Side-chain substitutions in a minibinder against a NUDIX domain protein

The starting design is a 64-residue minibinder that pairs two short strands with the backbone of its target, a NUDIX domain-containing protein from Actinomycetota, and rests a helix against the target's strands.

Target sequence: MSHSPDAGPDVGPDLGPDVVGAGAEVLPPRGATVVRTTGRMLPVRSDGRVLLLRGWDPDTPDDPFWFTVGGGVDPGETHLDAAVRELFEETGIVVHPADVTPELTRYGVEFSWSGRWIVQDLVYFAVLVPDHATTTFDGLDGAERQSIDSAAWLTPDELVATGEAGGDLRLVEAVRTAVARVLGDAGR

Starting binder: MLKEILLRIFDRLPDDAEIYVVPFEDKNGEPNWNEVVAGLPEEEIEQIPEEFVVKFTKDDVESL

Structure prediction before any mutation:
């Protein structure tokens, strides 16, 4: 069932991954630090819109933010493998790794989520998808559905205009890079 | 990957700090060393089988 603990706001669902040897309890205690590495996928339409998810930290539900499709790297996977897998699991979109860009950028983030401190690498990829690509969110587990309320196809400017990019200029820059790389050689 | 992330954690700690690192389980119940927990209290660490607990100093991580 829950097989894809997601990066960002989804860390710590009640049926998510367990600490090895911790008994029946699922979540690390509040105050713990979770360290992970993630592969992120930016699907781009020919109109320059990128698929993003919107959610919130359960501790601050009145402060939603946009974030990328993606999640943790499973044993034996590359970051690209994880990004492709998570794209399908979270949105139903199937892509072949050969159609995905080389790594666009990577950086580390640190943030609080449900009383835990999250330190993670974000490794970004992008892929051109058909304008008629449809998404399904049936692959999200129950905890993910409780902390993700929508998805949208946004241009970089539309993302900034939402006011919900959390002041994360690197996210906006990654989205701009994805659009520029996927749609042409014009640079940005 | 884990090395780079752990170094960032150590940048905020005293030079002589030690951290205990415990992995999450994957869907098969096996340790997934791409996702770990640090900062567990000693009491909880003592309850985890020793083969799943790794102690790092900053020098340990820099040697990876």
């Amino acid at each position: 069932m829950s097989h894809s603990p997601d990066a960002g706001p989804d860390v710590g669902p009640d049926l998510g991954p367990d600490v090895v040897g911790a008994g029946a309890e699922v979540l690390p205690p509040r105050g713990a630090t979770v360290v992970r590495t993630t592969g992120r996928m930016l699907p781009v339409r020919s109109d320059g819109r990128v698929l993003l998810l919107r959610g919130w930290d359960p501790d601050t539900p009145d402060d939603p933010f946009w974030f990328t499709v993606g999640g943790g790297v499973d044993p034996g996977e590359t970051h690209l493998d994880a990004a492709v897998r998570e794209l399908f699991e979270e949105t139903g979109i199937v892509v072949h790794p050969a159609d995905v860009t080389p790594e666009l950028t990577r950086y580390g983030v640190e943030f609080s989520w449900s009383g835990r401190w999250i330190v993670q690498d974000l490794v970004y990829f992008a892929v051109l998808v058909p304008d008629h690509a449809t998404t399904t969110f049936d692959g999200l587990d129950g905890a993910e559905r409780q902390s993700i309320d929508s998805a949208a196809w946004l241009t970089p400017d539309e993302l900034v205009a939402t006011g919900e990019a959390g002041g994360d200029l690197r996210l906006v820059e990654a989205v701009r890079t994805a659009v520029a790389r996927v749609l042409g050689d014009a640079g940005r | 990957m884990l090395k780079e992330i752990l170094l960032r954690i150590f940048d905020r700690l005293p030079d002589d700090a030690e951290i205990y690192v415990v992995p999450f389980e994957d869907k098969n119940g096996e340790p997934n060393w791409n996702e770990v927990v640090a900062g567990l209290p000693e009491e909880e660490i003592e309850q985890i089988p020793e083969e799943f607990v790794v102690k790092f100093t900053k020098d340990d991580v820099e040697s990876l």

Binder residues 23 and 25 form backbone hydrogen bonds with target loop residues Val20 and Asp18, while binder residues 34, 36 and 38 pair with target Thr37, Val35 and Thr33. The binder's first helix covers target Val35 and Val119 and forms salt bridges to Glu110 and Asp121.

All structures and effects described here are computational predictions, not measurements. Each candidate makes one substitution in the template, meaning the best design so far.

The first candidate puts proline in place of binder Glu25, which touches target Val20 and bonds to the backbone of Asp18, close to that residue's negative charge. It is predicted to bind about as tightly as the template, so Glu25 stays. Proline makes no stable target contact. It removes a charge repulsion but also lacks a backbone NH, and the gain and loss may cancel.

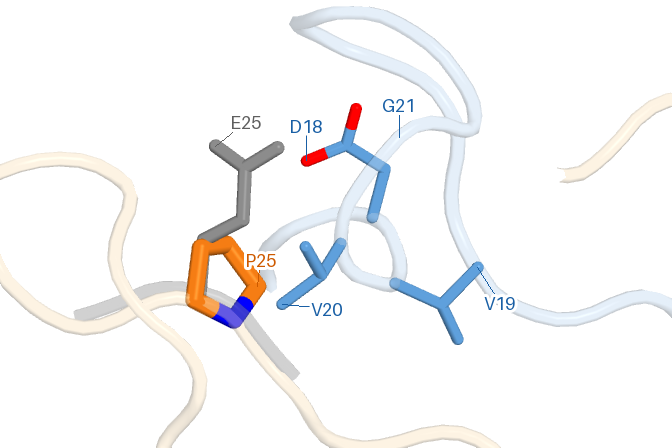
Proline (orange) in place of binder Glu25 (gray), with target Asp18, Val19, Val20 and Gly21 (blue). In every panel, a dashed line is a polar contact in that particular model; some don't hold up in repeat predictions, and the text doesn't count them.

Next comes isoleucine in place of Glu44, in the binder's second helix, where glutamate only grazes target Pro29. Predicted affinity goes up, and this candidate becomes the template. Isoleucine also just brushes Pro29, but binder Pro41 now rests on that proline and binder Ile9 meets target Val35. A nonpolar side chain may help this region settle beside the proline ring.

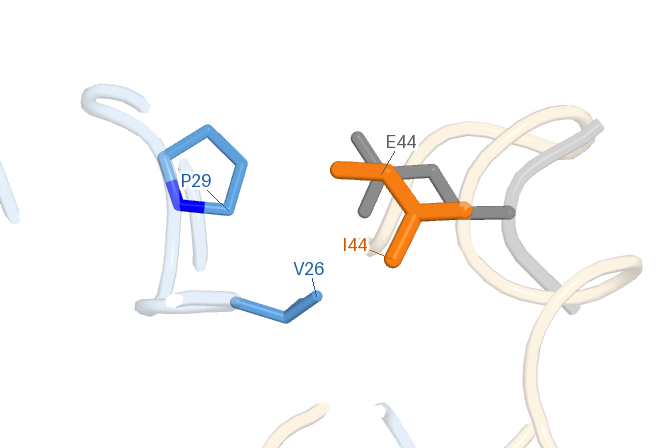
Isoleucine in place of binder Glu44, with target Val26 and Pro29.

Lysine in place of Pro23 alters a residue in the binder's first strand that lies against target Val20 and bonds to its backbone. A large impairment is predicted, and proline stays. The complex has no reliable modelled arrangement, so new contacts cannot be read. A flexible, charged chain plausibly suits this nonpolar spot less well than a rigid ring.

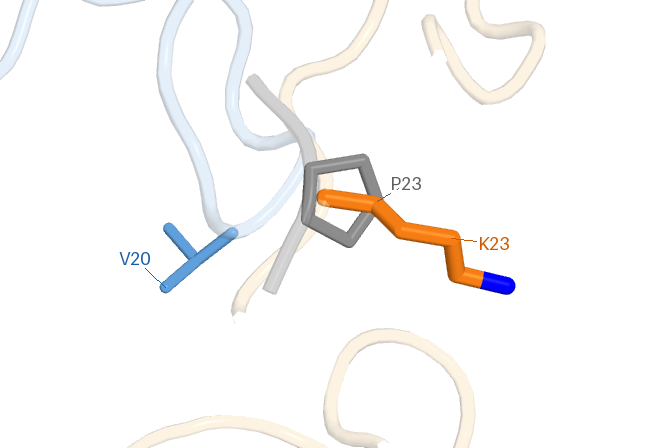
Lysine in place of binder Pro23, with target Val20.

Isoleucine in place of the same Pro23 sets a nonpolar side chain at the contact with target Val20. This candidate performs far worse than the template in the prediction and is dropped. Isoleucine finds no lasting contact, binder Val22 loses target Val19, and binder Phe24 loses target Pro17 and Pro28. Since charged and nonpolar replacements both fare badly, proline's restraint of the backbone is probably what matters.

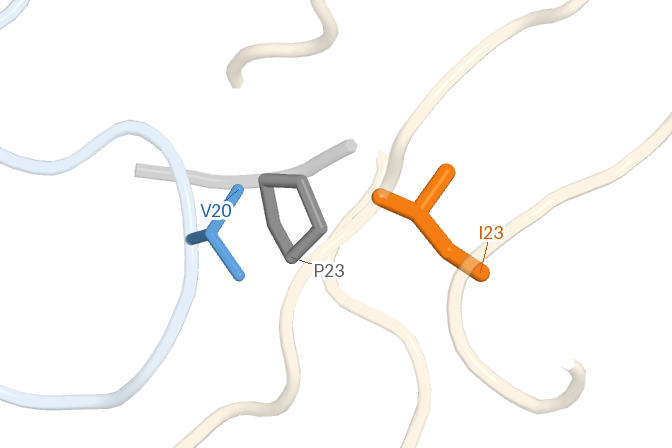
Isoleucine in place of binder Pro23, with target Val20.

Threonine in place of binder Met1 shortens a side chain that leans on target Thr37 and His79. Computed affinity declines, so methionine remains. Threonine gives up both contacts and only skims target Asp121, likely because it lacks methionine's reach.

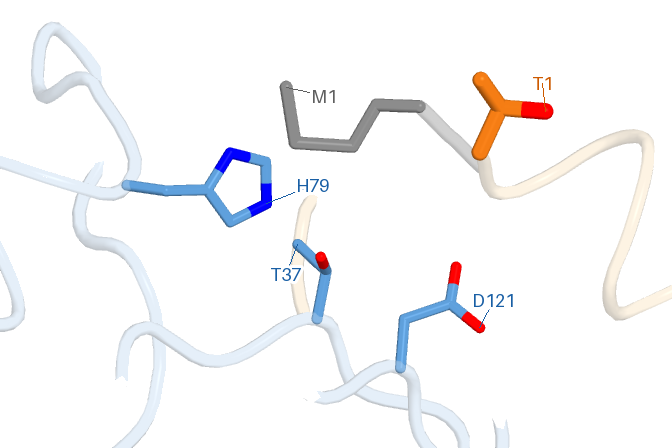
Threonine in place of binder Met1, with target Thr37, His79 and Asp121.

Another candidate carries tyrosine in place of Asn34, a binder loop residue that nestles against target Thr37 and Val73 and hydrogen-bonds to the backbone of each. The computed verdict is strongly detrimental, and Asn34 is retained. No trustworthy placement of the binder emerges. The likely difficulty is that a bulky ring cannot reproduce the close polar fit of a small amide.

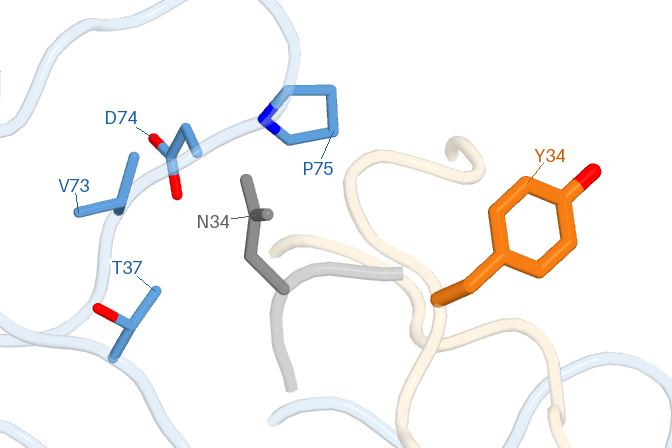
Tyrosine in place of binder Asn34, overlaid on the template's pose, with target Thr37, Val73, Asp74 and Pro75.

Tyrosine in place of Leu40 changes a binder loop residue that sits on target Pro29. This variant is expected to bind less tightly than the template and is set aside. Tyrosine holds no consistent contact, and the binder shifts. Its Glu43 reaches target Gly31, but its Ile9 and Val22 leave target Val35 and Val19, and its Pro23 loses the backbone bond to Val20. A ring too large for this site may be disturbing distant contacts.

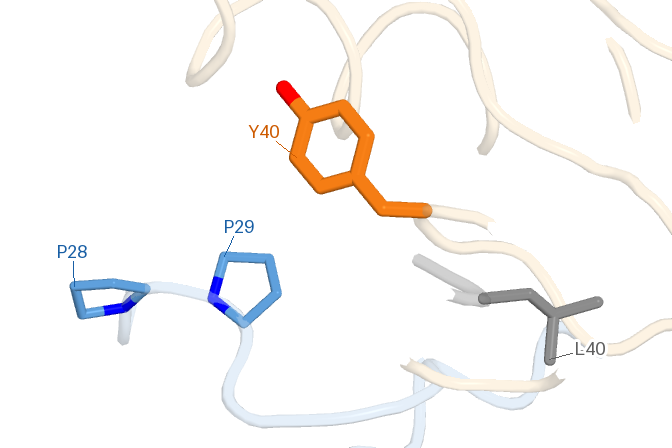
Tyrosine in place of binder Leu40, with target Pro28 and Pro29.

In the binder's second strand, threonine goes in place of Ala38, which pairs with target Thr33 through the backbone alone. Predicted affinity rises, and the template now carries Thr38 along with Ile44. Threonine keeps the hydrogen bond and adds packing against Thr33, although binder Ile9 loses target Val35. Side chains that branch at the beta carbon favor strands, which may add to the benefit of the extra contact.

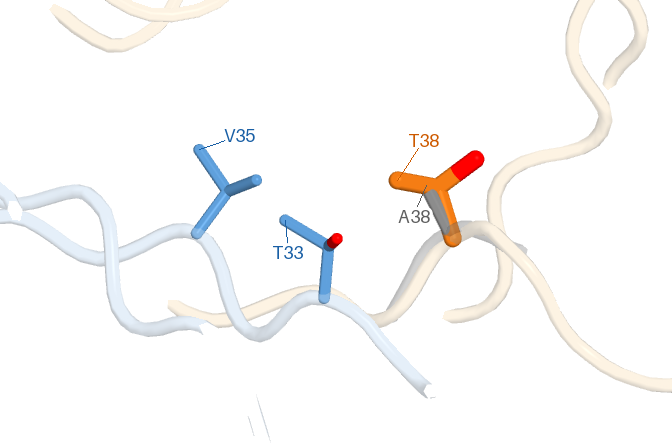
Threonine in place of binder Ala38, with target Thr33 and Val35.

Tryptophan in place of binder Ile48 enlarges a loop residue in faint contact with target Val19, Val20 and Gly21. The prediction is a probable impairment, and the template is unchanged. Tryptophan establishes no firm contact, and binder Met1 loses target Thr37. The large ring may not fit, though the contacts do not explain that distant loss.

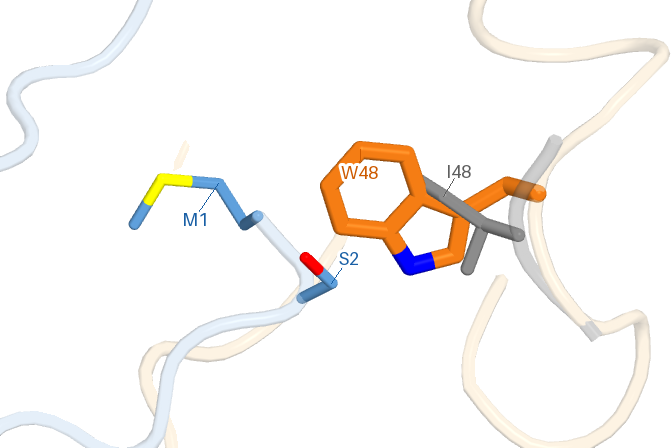
Tryptophan in place of binder Ile48, with the template overlaid on the new pose and target Met1 and Ser2 drawn.

Leucine in place of Ile5 reshapes a side chain in the binder's first helix that touches target Val35, Thr37, Val119, Gln120 and Asp121. This candidate is modelled to perform better than the template and replaces it. Leucine keeps all those partners except Thr37, while binder Arg8 gains packing against target Glu110 and binder Ile9 loses target Val119. Leucine's greater preference for helices, or its different branching, may seat the helix better.

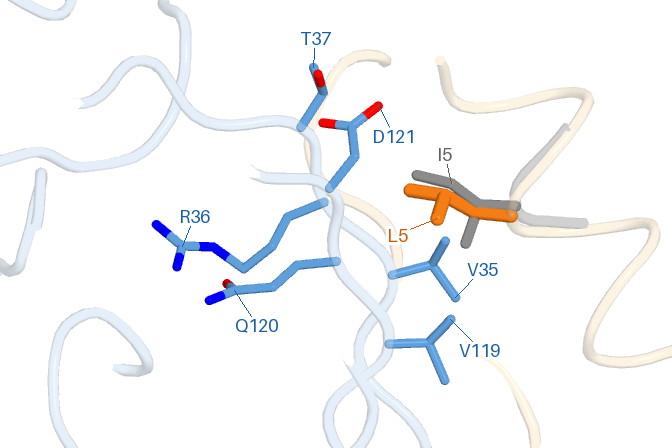
Leucine in place of binder Ile5, with target Val35, Thr37, Val119, Gln120 and Asp121.

Serine in place of binder Val36 puts a small polar group where valine both covers target Val35 and pairs with its backbone. Expected affinity declines, so valine stays. The backbone bond survives, but the packing does not. Binder Leu2 also loses target Val35 and binder Asn32 loses its bond to target Val73, although binder Ile9 regains Val119. Serine is probably too small and polar to complete the nonpolar cluster around Val35.

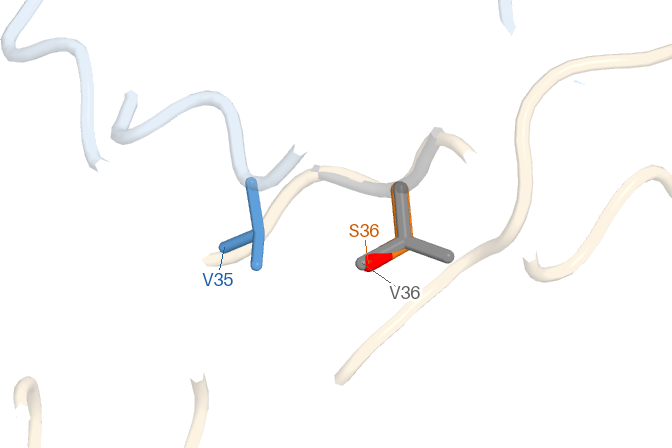
Serine in place of binder Val36, with target Val35.

Valine in place of Pro31 changes a binder loop residue that lightly touches target Val20 and Pro75. The computed effect is inconsequential, and the substitution is not carried forward. Valine does lie more fully against Val20, but any gain may be offset by a looser loop.

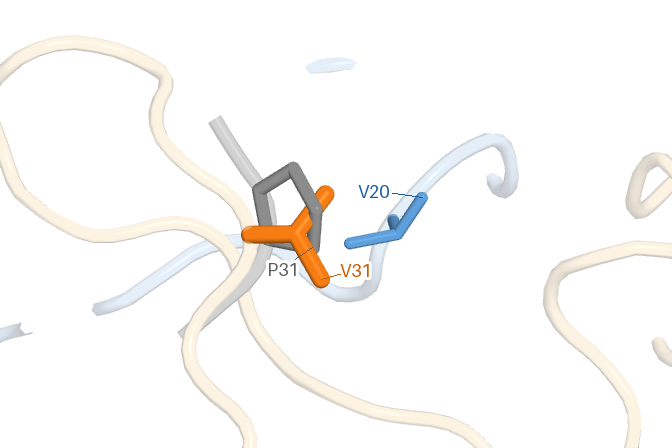
Valine in place of binder Pro31, with target Val20.

Histidine in place of binder Val37 brings a polar ring to a strand position that contacts target Val19. The variant is predicted to bind less tightly, and the template stands. Histidine meets target Pro28 instead, while binder Val22, Pro23 and Phe24 lose their respective links to target Val19, the Val20 backbone and Pro17. The ring seems to push the target loop away from the binder's first strand.

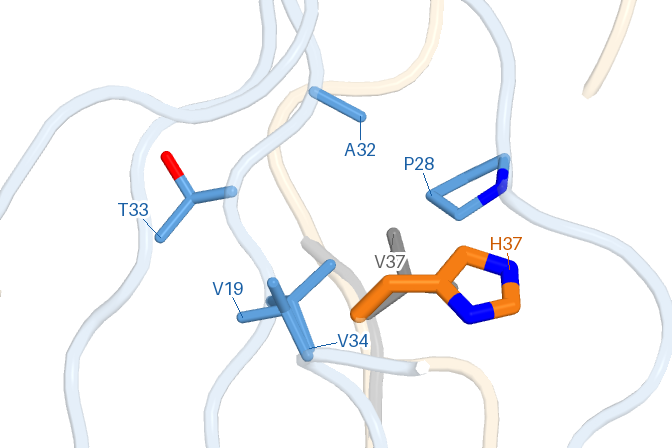
Histidine in place of binder Val37, with target Val19, Pro28, Ala32, Thr33 and Val34.

Lysine in place of binder Arg8 preserves the charge of a helix residue that lies along target Glu110 and forms a salt bridge with it. Predicted affinity stays about the same, and arginine is kept. Lysine only brushes target Gly108 and Glu110. A positive charge nearby may suffice, particularly with binder Arg12 available to pair with Glu110.

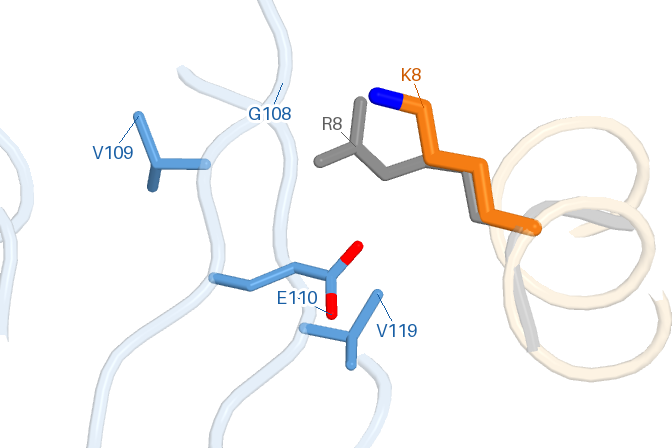
Lysine in place of binder Arg8, with target Gly108, Val109, Glu110 and Val119.

Phenylalanine in place of binder Val36 adds nonpolar bulk to the residue that pairs with and covers target Val35. The prediction points to an impairment, so Val36 remains. Phenylalanine keeps both interactions and binder Arg12 gains target Trp117, but binder Leu2 loses Val35, as it does with serine. Together, the two candidates suggest that this cluster needs a side chain of about valine's size.

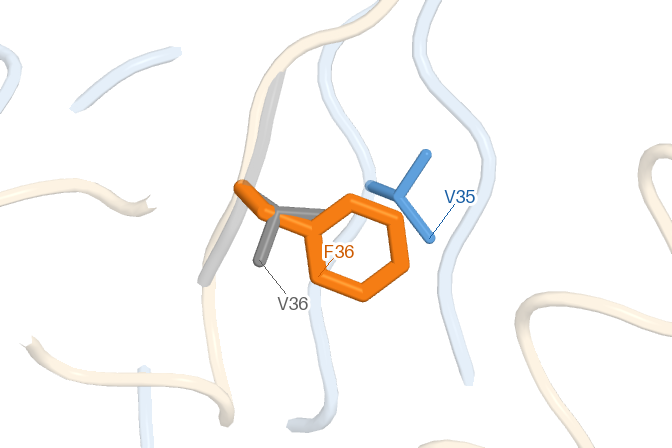
Phenylalanine in place of binder Val36, with target Val35.

The best design of the series combines Leu5, Thr38 and Ile44. It ranks far above the starting design in predicted binding, and its interface is modelled with confidence.

Final binder: MLKELLLRIFDRLPDDAEIYVVPFEDKNGEPNWNEVVTGLPEEIIEQIPEEFVVKFTKDDVESL

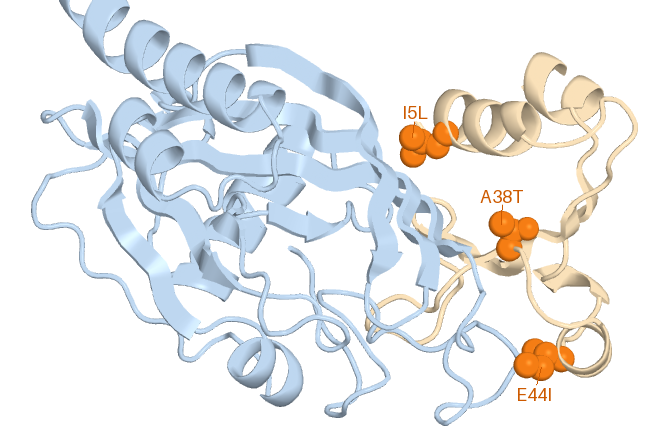
The final complex, with the target in pale blue, the binder in pale orange, and binder Leu5, Thr38 and Ile44 as orange spheres.

Against this target, the predictions favor a binder that pairs its backbone with both the Asp18 to Val20 loop and the Thr33 to Thr37 strand, supported by closely fitting side chains. On the binder, that means a rigid proline at 23, a small hydrogen-bonding asparagine at 34, and compact branched residues along the second strand: valine at 36 and 37 and threonine at 38. They also favor a long methionine at 1, leucine at 5 over target Val35 and Val119, and aliphatic residues at 40 and 44 beside target Pro29.

Binder position 8 accepts either arginine or lysine near target Glu110, and positions 25 and 31 tolerate the substitutions tried. The predictions argue against replacing Pro23, placing small polar residues at 1 or 36, and introducing bulky rings at 34, 36, 37, 40 or 48, where a local change often costs contacts elsewhere in the interface.